Editing a minibinder against a DUF1653 domain-containing protein

The binder covers a stretch of β-sheet on the target, a DUF1653 domain-containing protein, along with an adjacent helix and nearby loops. All structures and binding outcomes described here are computational predictions, and none comes from an assay.

Target sequence, possibly one domain of the protein: MDDARIKAQKDAQGWASVMAGNVYRHFKGGLYVVQGVAVHSETAELLVIYTSKDDPRKMWARPLEMFVSSVDKKKYPRAKQKKRFEKVKAVRNE

Starting binder, 93 residues: GKKYVANVYLYPKNGELYILVVLLIIDEDDEDVIGSVPIAEPIKVEESDEKIVKELGKKAKEFMESEEAKKMKIEEIVEKIKEIVEEYKKKFQ

In silico complex, binder last:
């Protein structure tokens, strides 16, 4: 019934507790701040909500699986970053 | 090519529950999300609104799959989905 949705909401809260407020670097460049994690109303898939560090009015969204995924090294063989988004150490957006 | 998908998400924030309506822009070649357009401000909902939230999601999906939507520019799609959202927003009272 609603068990999958309830589990997804708890999972979203868990991911948000680790990610929200932190600055991440995209492998193509650019800094972003995670605002939270939302749950697709039909599929229960998770969506990361984030904004540009330079301009919090620029909001972005990406499926969690893509946000935490590795860079496709066949497509981007010179990428130095292993993950598509990597947390910037010791920096937290106030 | 580009593909557009209109999704409705549940967004728990500060002990409350909201919905977000987001148009995702997807690169058809690698299925990467290359853009996102928030359609409206988050709308506060209650657990009892589940049926209405599902109806909104279904309505938005039906529009995006319609022949009408296939002929529209993204700006027109955004405006039409905004109209759908405003119609359903009245039901969350």
């Amino acid at each position: 019934m609603d068990d999958a949705r309830i589990k997804a909401q708890k999972d979203a809260q868990g991911w948000a507790s680790v990610m929200a407020g932190n600055v991440y670097r995209h492998f193509k460049g650019g800094l972003y701040v995670v605002q939270g994690v939302a749950v697709h109303s039909e599929t229960a898939e998770l969506l990361v909500i984030y904004t540009s560090k330079d301009d919090p009015r620029k909001m972005w969204a990406r499926p969690l699986e893509m946000f935490v995924s590795s860079v496709d090294k066949k497509k981007y063989p010179r990428a130095k970053q292993k993950k598509r988004f990597e947390k910037v150490k010791a920096v937290r957006n106030e | 090519g580009k593909k557009y998908v209109a999704n409705v998400y549940l967004y728990p924030k500060n002990g409350e529950l909201y919905i977000l309506v987001v148009l995702l822009i997807i690169d058809e070649d690698d299925e990467d999300v290359i853009g996102s357009v928030p359609i409206a401000e988050p709308i506060k909902v209650e657990e009892s609104d589940e049926k209405i939230v599902k109806e909104l999601g279904k309505k938005a999906k039906e529009f995006m799959e319609s022949e009408e939507a296939k002929k529209m520019k993204i700006e027109e799609i955004v405006e039409k989905i905004k109209e759908i959202v405003e119609e359903y927003k009245k039901k969350f009272q």

In the starting model, the binder's first strand runs along target residues Gln35 to Ser41, with backbone hydrogen bonds at Val39 and Ser41. Its first helix meets target Arg5, an acidic loop reaches target Lys75 and Arg84, and its third strand lies by target Met59 and Ala61. Each round edits the incumbent, the best design so far, and is compared with it.

Round 1. Bearing E47D in a loop and E50K in the first helix, the binder is predicted to bind far less strongly. No reliable complex emerges, and the starting design stays. Binder Glu47 has no stable target contact beforehand, whereas Glu50 forms a salt bridge with target Arg5. A lysine there would replace attraction with repulsion, a plausible cause, although the two edits are not separated.

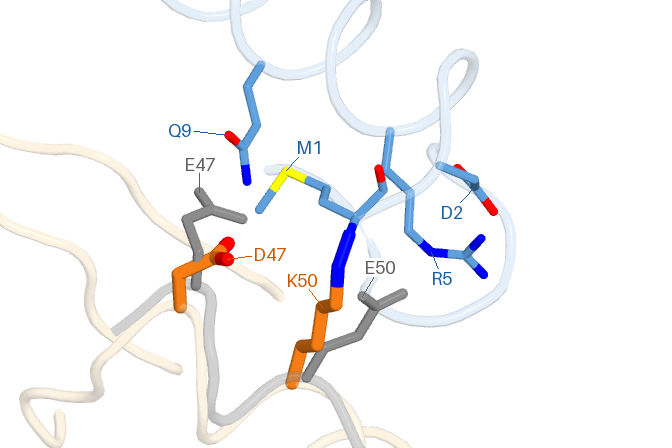
E50K and E47D near target Met1, Asp2, Arg5 and Gln9, with old side chains gray, new ones orange and target residues blue. Throughout, dashed lines are the polar contacts of just the one model drawn; the text goes by what most predictions agree on, which may be fewer bonds.

Round 2. With D32S, predicted binding is essentially unaffected, and the edit is not kept. In the acidic loop, binder Asp32 rests against target Met66 and pairs with Arg84, while serine makes no lasting contact. That salt bridge appears dispensable, as solvent-exposed ion pairs often are.

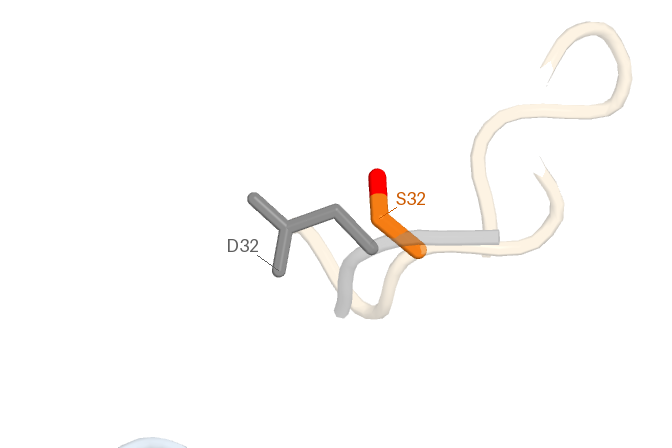
D32S, with the old binder laid onto the new pose and no target residue close enough to be drawn.

Round 3. When Y9F, L10F, L24V and E50I are present together, the binder's modelled hold stays about the same, and the incumbent stands. On the first strand, Phe9 keeps the tyrosine's contacts with target Ala38, Val39, His40 and Leu47 and adds Ala61. Phe10 keeps the leucine's contacts with target Arg5 and Val39 and adds Ser41. Val24 gives up a marginal contact with target Ala61, and Ile50 still touches Arg5 but cannot form the salt bridge. Gains and losses may cancel, but an acid at position 50 is evidently not indispensable in this combination.

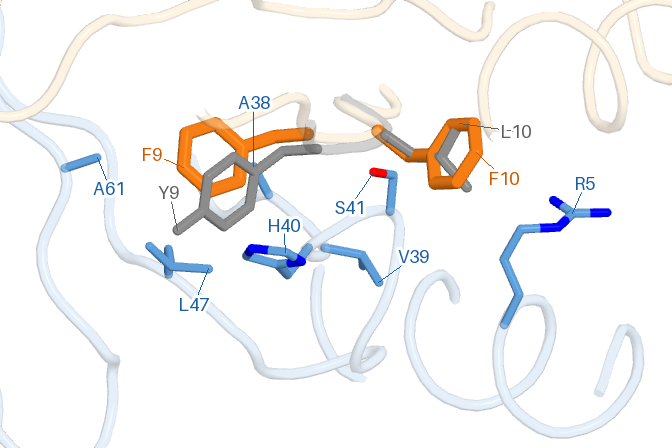
Y9F and L10F with target Arg5, Ala38, Val39, His40, Ser41, Leu47 and Ala61.

Round 4. P12S seems to hurt predicted binding and is discarded. Binder Pro12, on the first strand, only grazes target Val37, and serine has no persistent contact. The neighboring binder Lys13 also loses its hydrogen bond to the backbone of target Gln35. These small changes do not clearly explain the decline, though proline's rigid ring may help hold the end of the strand in shape.

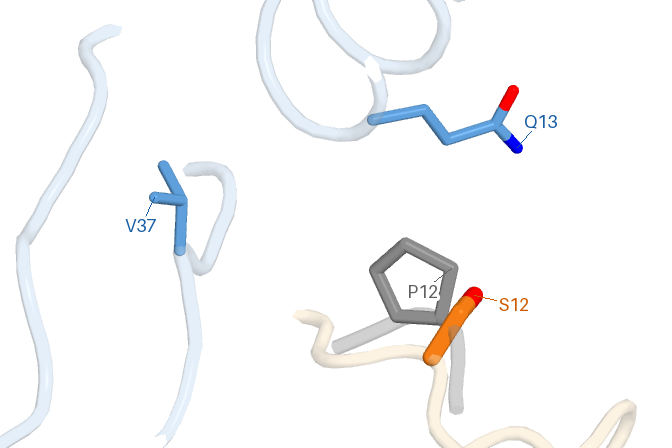
P12S beside target Gln13 and Val37.

Round 5. L10A with D32S gives far worse predicted binding than the incumbent, and neither edit is retained. The complex can no longer be modelled with confidence. Because D32S alone is neutral in round 2, suspicion falls on L10A, although a joint effect is possible. Binder Leu10 lies against target Arg5 while its backbone pairs with Val39, and alanine is probably too short to reach the arginine.

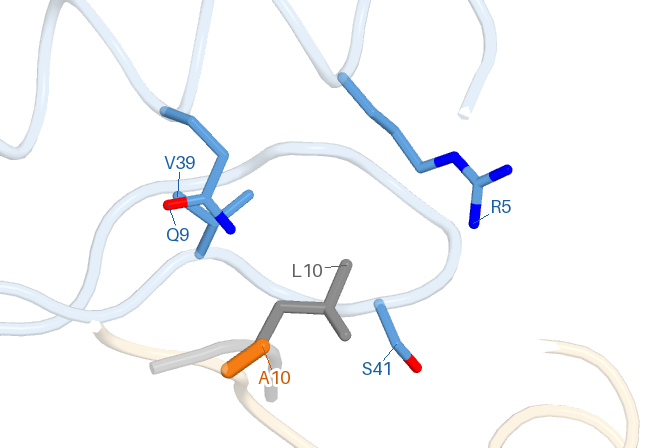
L10A with target Arg5, Gln9, Val39 and Ser41.

Round 6. If the binder takes on L10Y, its predicted engagement with the target is enhanced, and this design becomes the incumbent. Tyr10 preserves the backbone pairing with target Val39 and the contact with Arg5, and it also reaches Ser41. The broad ring probably covers more of this surface than leucine does, and aromatic rings generally sit well against arginine's flat, positively charged end.

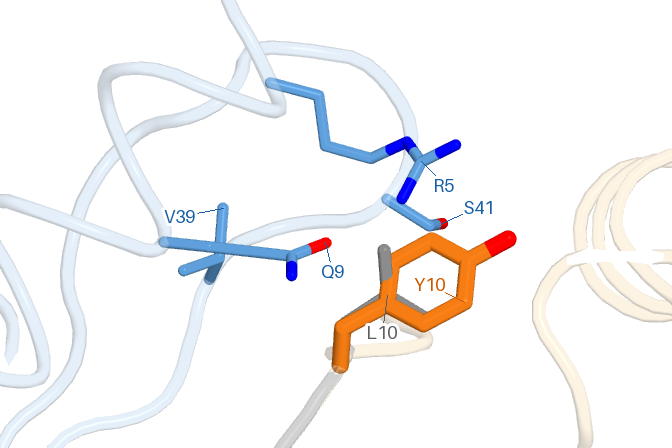
L10Y among target Arg5, Gln9, Val39 and Ser41.

Round 7. Bearing K13F, the binder is expected to bind with about unchanged strength, so lysine stays. Binder Lys13 donates a hydrogen bond to the backbone of target Gln35, and phenylalanine finds no regular partner. The bond seems to be worth little, which suggests that its loss alone does not account for round 4.

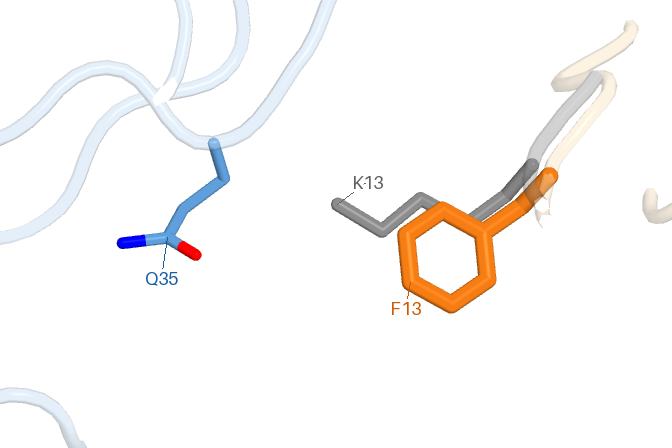
K13F beside target Gln35.

Round 8. With Y10R and E31D, predicted binding suffers severely, and the pair is rejected. The model yields no dependable arrangement of the two proteins. Binder Glu31 only brushes target Met66 in the incumbent, whereas Tyr10 lies against Arg5 and Ser41. Placing a positive charge beside target Arg5 is the likelier problem, echoing round 1, but E31D is not tested apart from it.

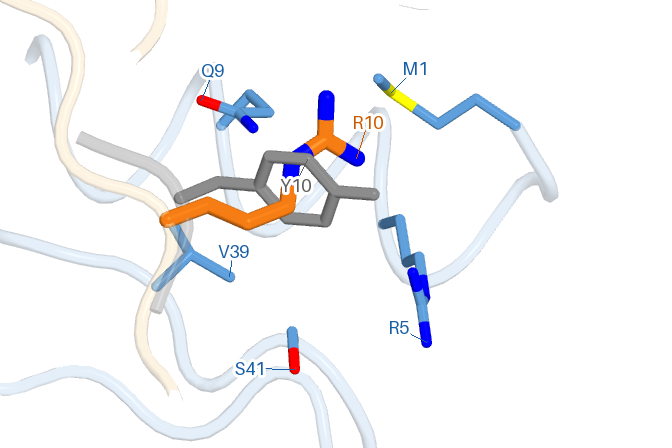
Y10R with target Met1, Arg5, Gln9, Val39 and Ser41.

Round 9. When N7D, V33A, I34P and E46K are combined, the modelled hold tightens, and all four pass into the new incumbent. Binder Asp7 touches and hydrogen-bonds to target His40, as asparagine does. In the acidic loop, Ala33 keeps the backbone hydrogen bond to target Arg62 but gives up the valine's contacts with Pro63 and Met66. Pro34 meets target His26, where isoleucine has no stable partner, and position 46 makes no steady contact before or after.

Elsewhere, binder Pro12, Val22 and Asp30 gain contacts with target Gln9, Leu47 and Tyr76, respectively, while binder Asp32 loses a salt bridge to Arg62. A reseated, stiffer loop could explain the gain, but no single edit can be credited.

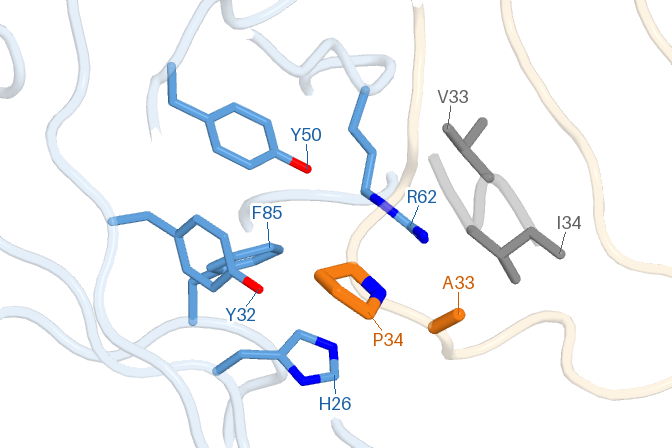
V33A and I34P, with the old binder laid onto the new pose, near target His26, Tyr32, Tyr50, Arg62 and Phe85.

Round 10. Y11R with L17F seems to hurt predicted binding badly, and both are dropped. On the first strand, binder Tyr11 lies across target Gly36, Val37 and Ala38 and hydrogen-bonds to the Gln35 backbone. Arginine keeps only the hydrogen bond. On the second strand, Phe17 reaches target Met1 in place of the leucine's faint contact with Gln9, and a salt bridge from binder Glu47 to target Arg5 disappears. Losing a flat ring over the small residues Gly36 and Ala38 is a reasonable explanation, though L17F may contribute.

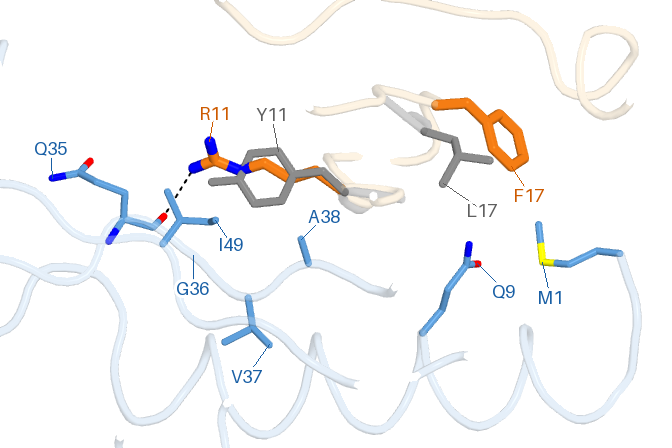
Y11R and L17F with target Met1, Gln9, Gln35, Gly36, Val37, Ala38 and Ile49.

Round 11. I19V is about equivalent to the incumbent in predicted binding and is not adopted. Neither side chain at this second-strand position stays in contact with the target. Binder Glu31 gains a salt bridge to target Arg84 and binder Pro12 loses touch with target Gln9, with no evident net effect.

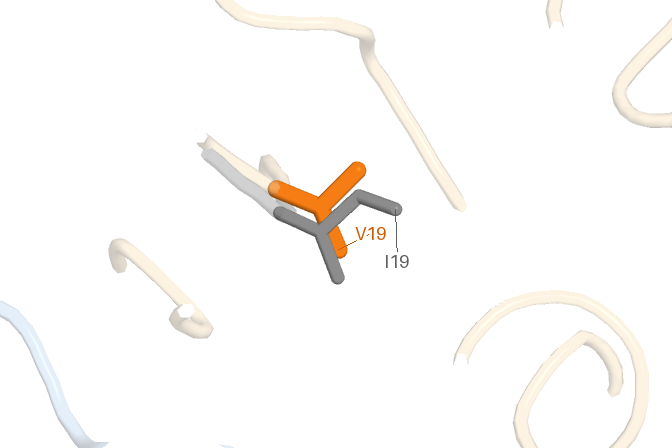
I19V, with no target residue close enough to be drawn.

Round 12. If the binder takes on Y10I, its predicted engagement is greatly impaired, so tyrosine remains. Ile10 still pairs with the backbone of target Val39 and touches Ser41, but it loses Arg5. Contacts from binder Pro12 to target Gln9 and from binder Val22 to target Leu47 also disappear. Since leucine does reach Arg5, shape seems to matter more than hydrophobicity, and isoleucine's branch next to the backbone may direct its bulk away from the arginine.

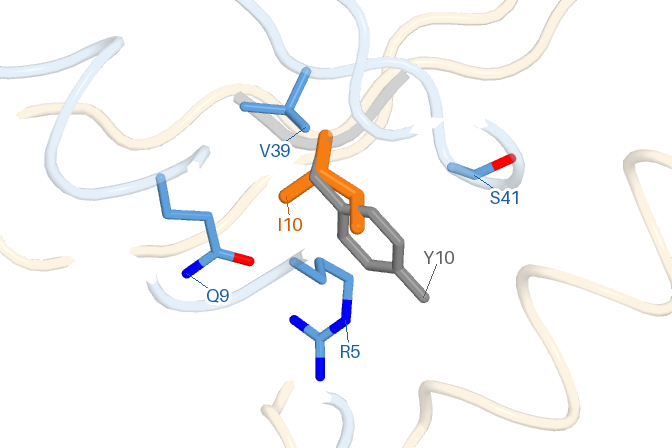
Y10I with target Arg5, Gln9, Val39 and Ser41.

Round 13. Bearing E31Y, the binder is predicted to bind about as strongly as before, and the incumbent is unchanged. Binder Glu31 makes only glancing contact with target Arg62, Met66 and Lys75. Tyrosine settles against Met66, while binder Asp30 loses its hydrogen bond to target Tyr76. This loop seems able to trade one peripheral contact for another.

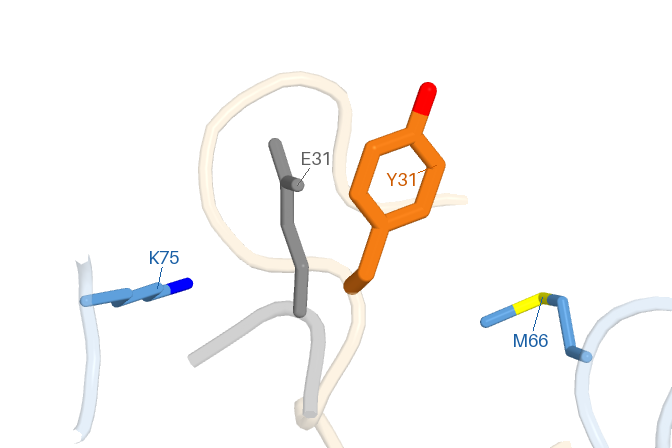
E31Y near target Met66 and Lys75.

Round 14. With Y10E, P34I, P38W and E75D, computed binding is largely unaffected, and the set is not carried forward. Binder Glu10 replaces the ring's contacts with a salt bridge to target Arg5 and keeps the Val39 backbone pairing. Ile34 touches target Pro63 and Met66 instead of His26, and binder Ala33 loses its hydrogen bond to target Arg62. Positions 38 and 75 have no lasting contact in either form. The other edits cloud the comparison, but opposite charge appears to be another workable way to engage Arg5.

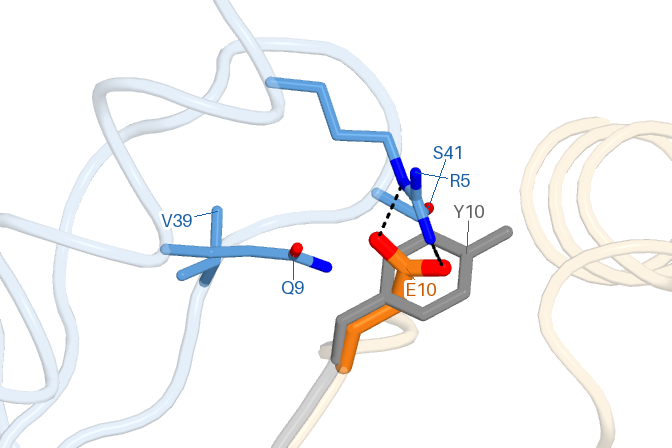
Y10E with target Arg5, Gln9, Val39 and Ser41.

Round 15. When G35Q and K54Y are both present, the modelled hold loosens, and the incumbent stays. Binder Gly35, at the end of the acidic loop, lies lightly against target Tyr50, Trp60, Ala61 and Arg62, while glutamine leans on Trp60. In the first helix, Tyr54 loses the lysine's slight contact with target Glu42. Binder Ser36 gains backbone pairing with target Met59, but binder Asp7, Val22 and Asp30 lose contacts with His40, Leu47 and Tyr76. A side chain at position 35 may push the binder out of its seat, although K54Y cannot be excluded.

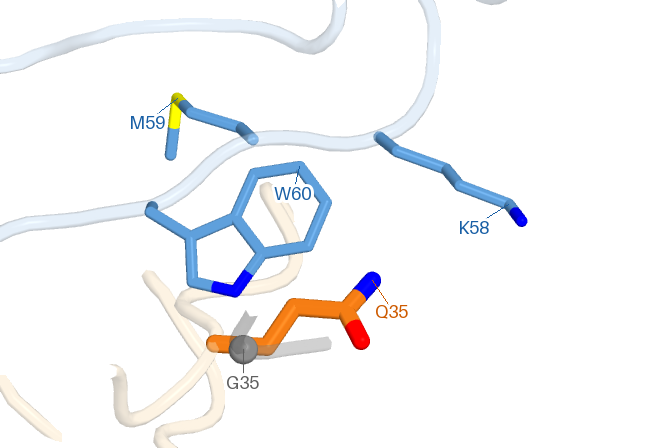
G35Q, with the old binder laid onto the new pose, near target Lys58, Met59 and Trp60.

Round 16. D32L seems not to matter for predicted binding and is set aside. In this incumbent, binder Asp32 forms salt bridges with target Lys75 and Arg84, a backbone hydrogen bond with His26, and contacts with Phe27 and Tyr76. Leucine exchanges all of these for contact with target Pro63, and the hydrogen bonds of binder Asp30 and Ala33 also lapse. As in round 2, a well-connected residue proves replaceable, perhaps because the loop can settle in more than one way.

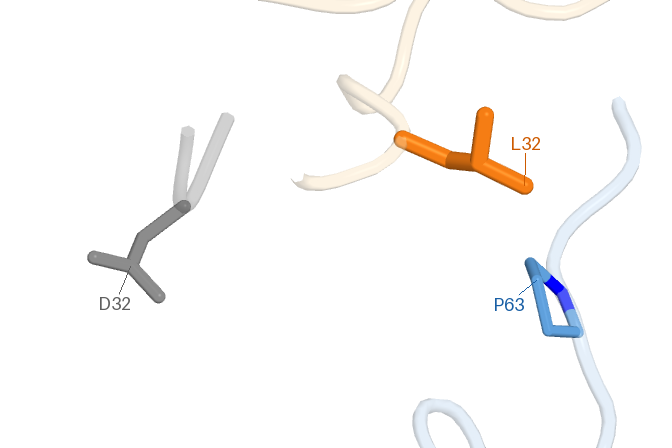
D32L, with the old binder laid onto the new pose, beside target Pro63.

Round 17. D7A comes out level with the incumbent in predicted binding, and aspartate is retained. On the first strand, alanine still touches target His40 but cannot make the side-chain hydrogen bond. That bond appears to add little, so N7D is an unlikely sole source of the gain in round 9.

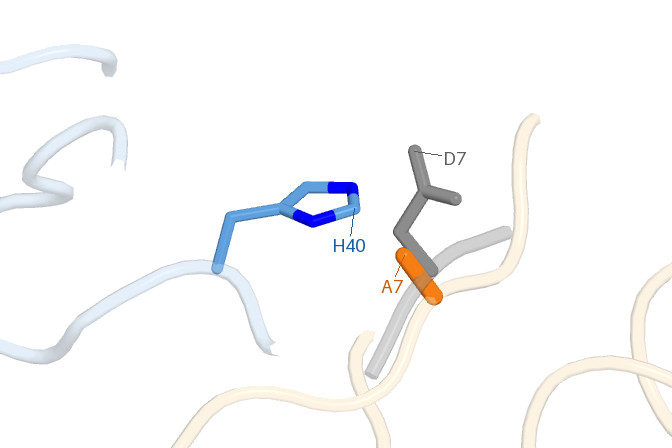
D7A beside target His40.

Round 18. If the binder takes on L24E and P38F, its predicted engagement is enhanced, and the pair enters the incumbent. Glu24, on the second strand, gives up the leucine's contact with target Ala61. Position 38, on the third strand, has no steady target contact as either proline or phenylalanine. Elsewhere, binder Val8, Asp32 and Pro34 gain contacts with target Ser41, Arg84 and Trp60, while binder Leu20, Val22 and Asp30 lose theirs with Ile49, Leu47 and Tyr76.

The edited side chains' contacts do not explain the improvement. Replacing proline restores a backbone NH and may let the third strand pair with the target, although P38W brings no net gain within the round 14 set.

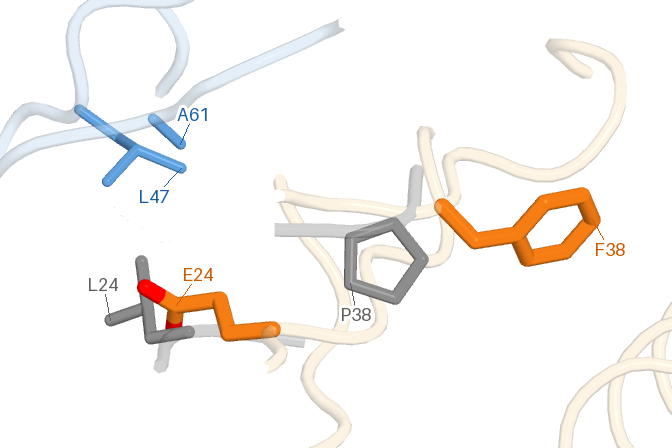
L24E and P38F near target Leu47 and Ala61.

The design from round 18 is the best overall. It carries N7D, L10Y, L24E, V33A, I34P, P38F and E46K, and it is predicted to bind far better than the starting design, with a confidently modelled interface.

Final binder: GKKYVADVYYYPKNGELYILVVLEIIDEDDEDAPGSVFIAEPIKVKESDEKIVKELGKKAKEFMESEEAKKMKIEEIVEKIKEIVEEYKKKFQ

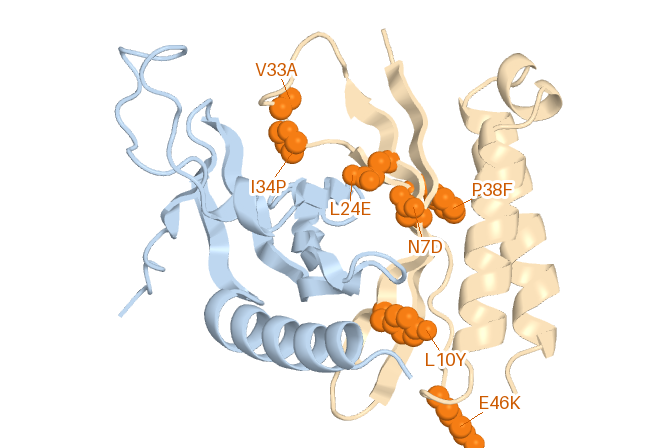
The whole final complex, with the target pale blue, the binder pale orange and side chains that differ from the start as orange spheres.

The predictions favor a binder whose first strand pairs with target Val39 and Ser41 and presents aromatic rings at positions 9 to 11. Binder Tyr9 covers target Ala38, Val39, His40 and Leu47, and Tyr11 covers Gly36 to Ala38. Position 10 has the clearest need, a side chain that engages target Arg5. Tyrosine outperforms leucine there, and phenylalanine and glutamate are tolerated alongside other edits. In the final model, binder Glu47 and Glu50 also pair with Arg5, and proline is preferred to serine at position 12.

On the other side of the interface, the final model has binder Gly35 and Val37 pairing through their backbones with target Ala61 and Met59, and Pro34 resting against Tyr32 and Trp60. The predictions favor keeping this segment together with Glu24 and Phe38, though the individual contributions are unresolved. Binder positions 7, 13, 19, 31 and 32 accept the replacements tried with little predicted change.

The clearest thing to avoid is isoleucine at position 10. Evidence from combined edits also argues against alanine there, positive charge facing target Arg5, arginine in place of binder Tyr11 and, more tentatively, a bulky side chain in place of binder Gly35.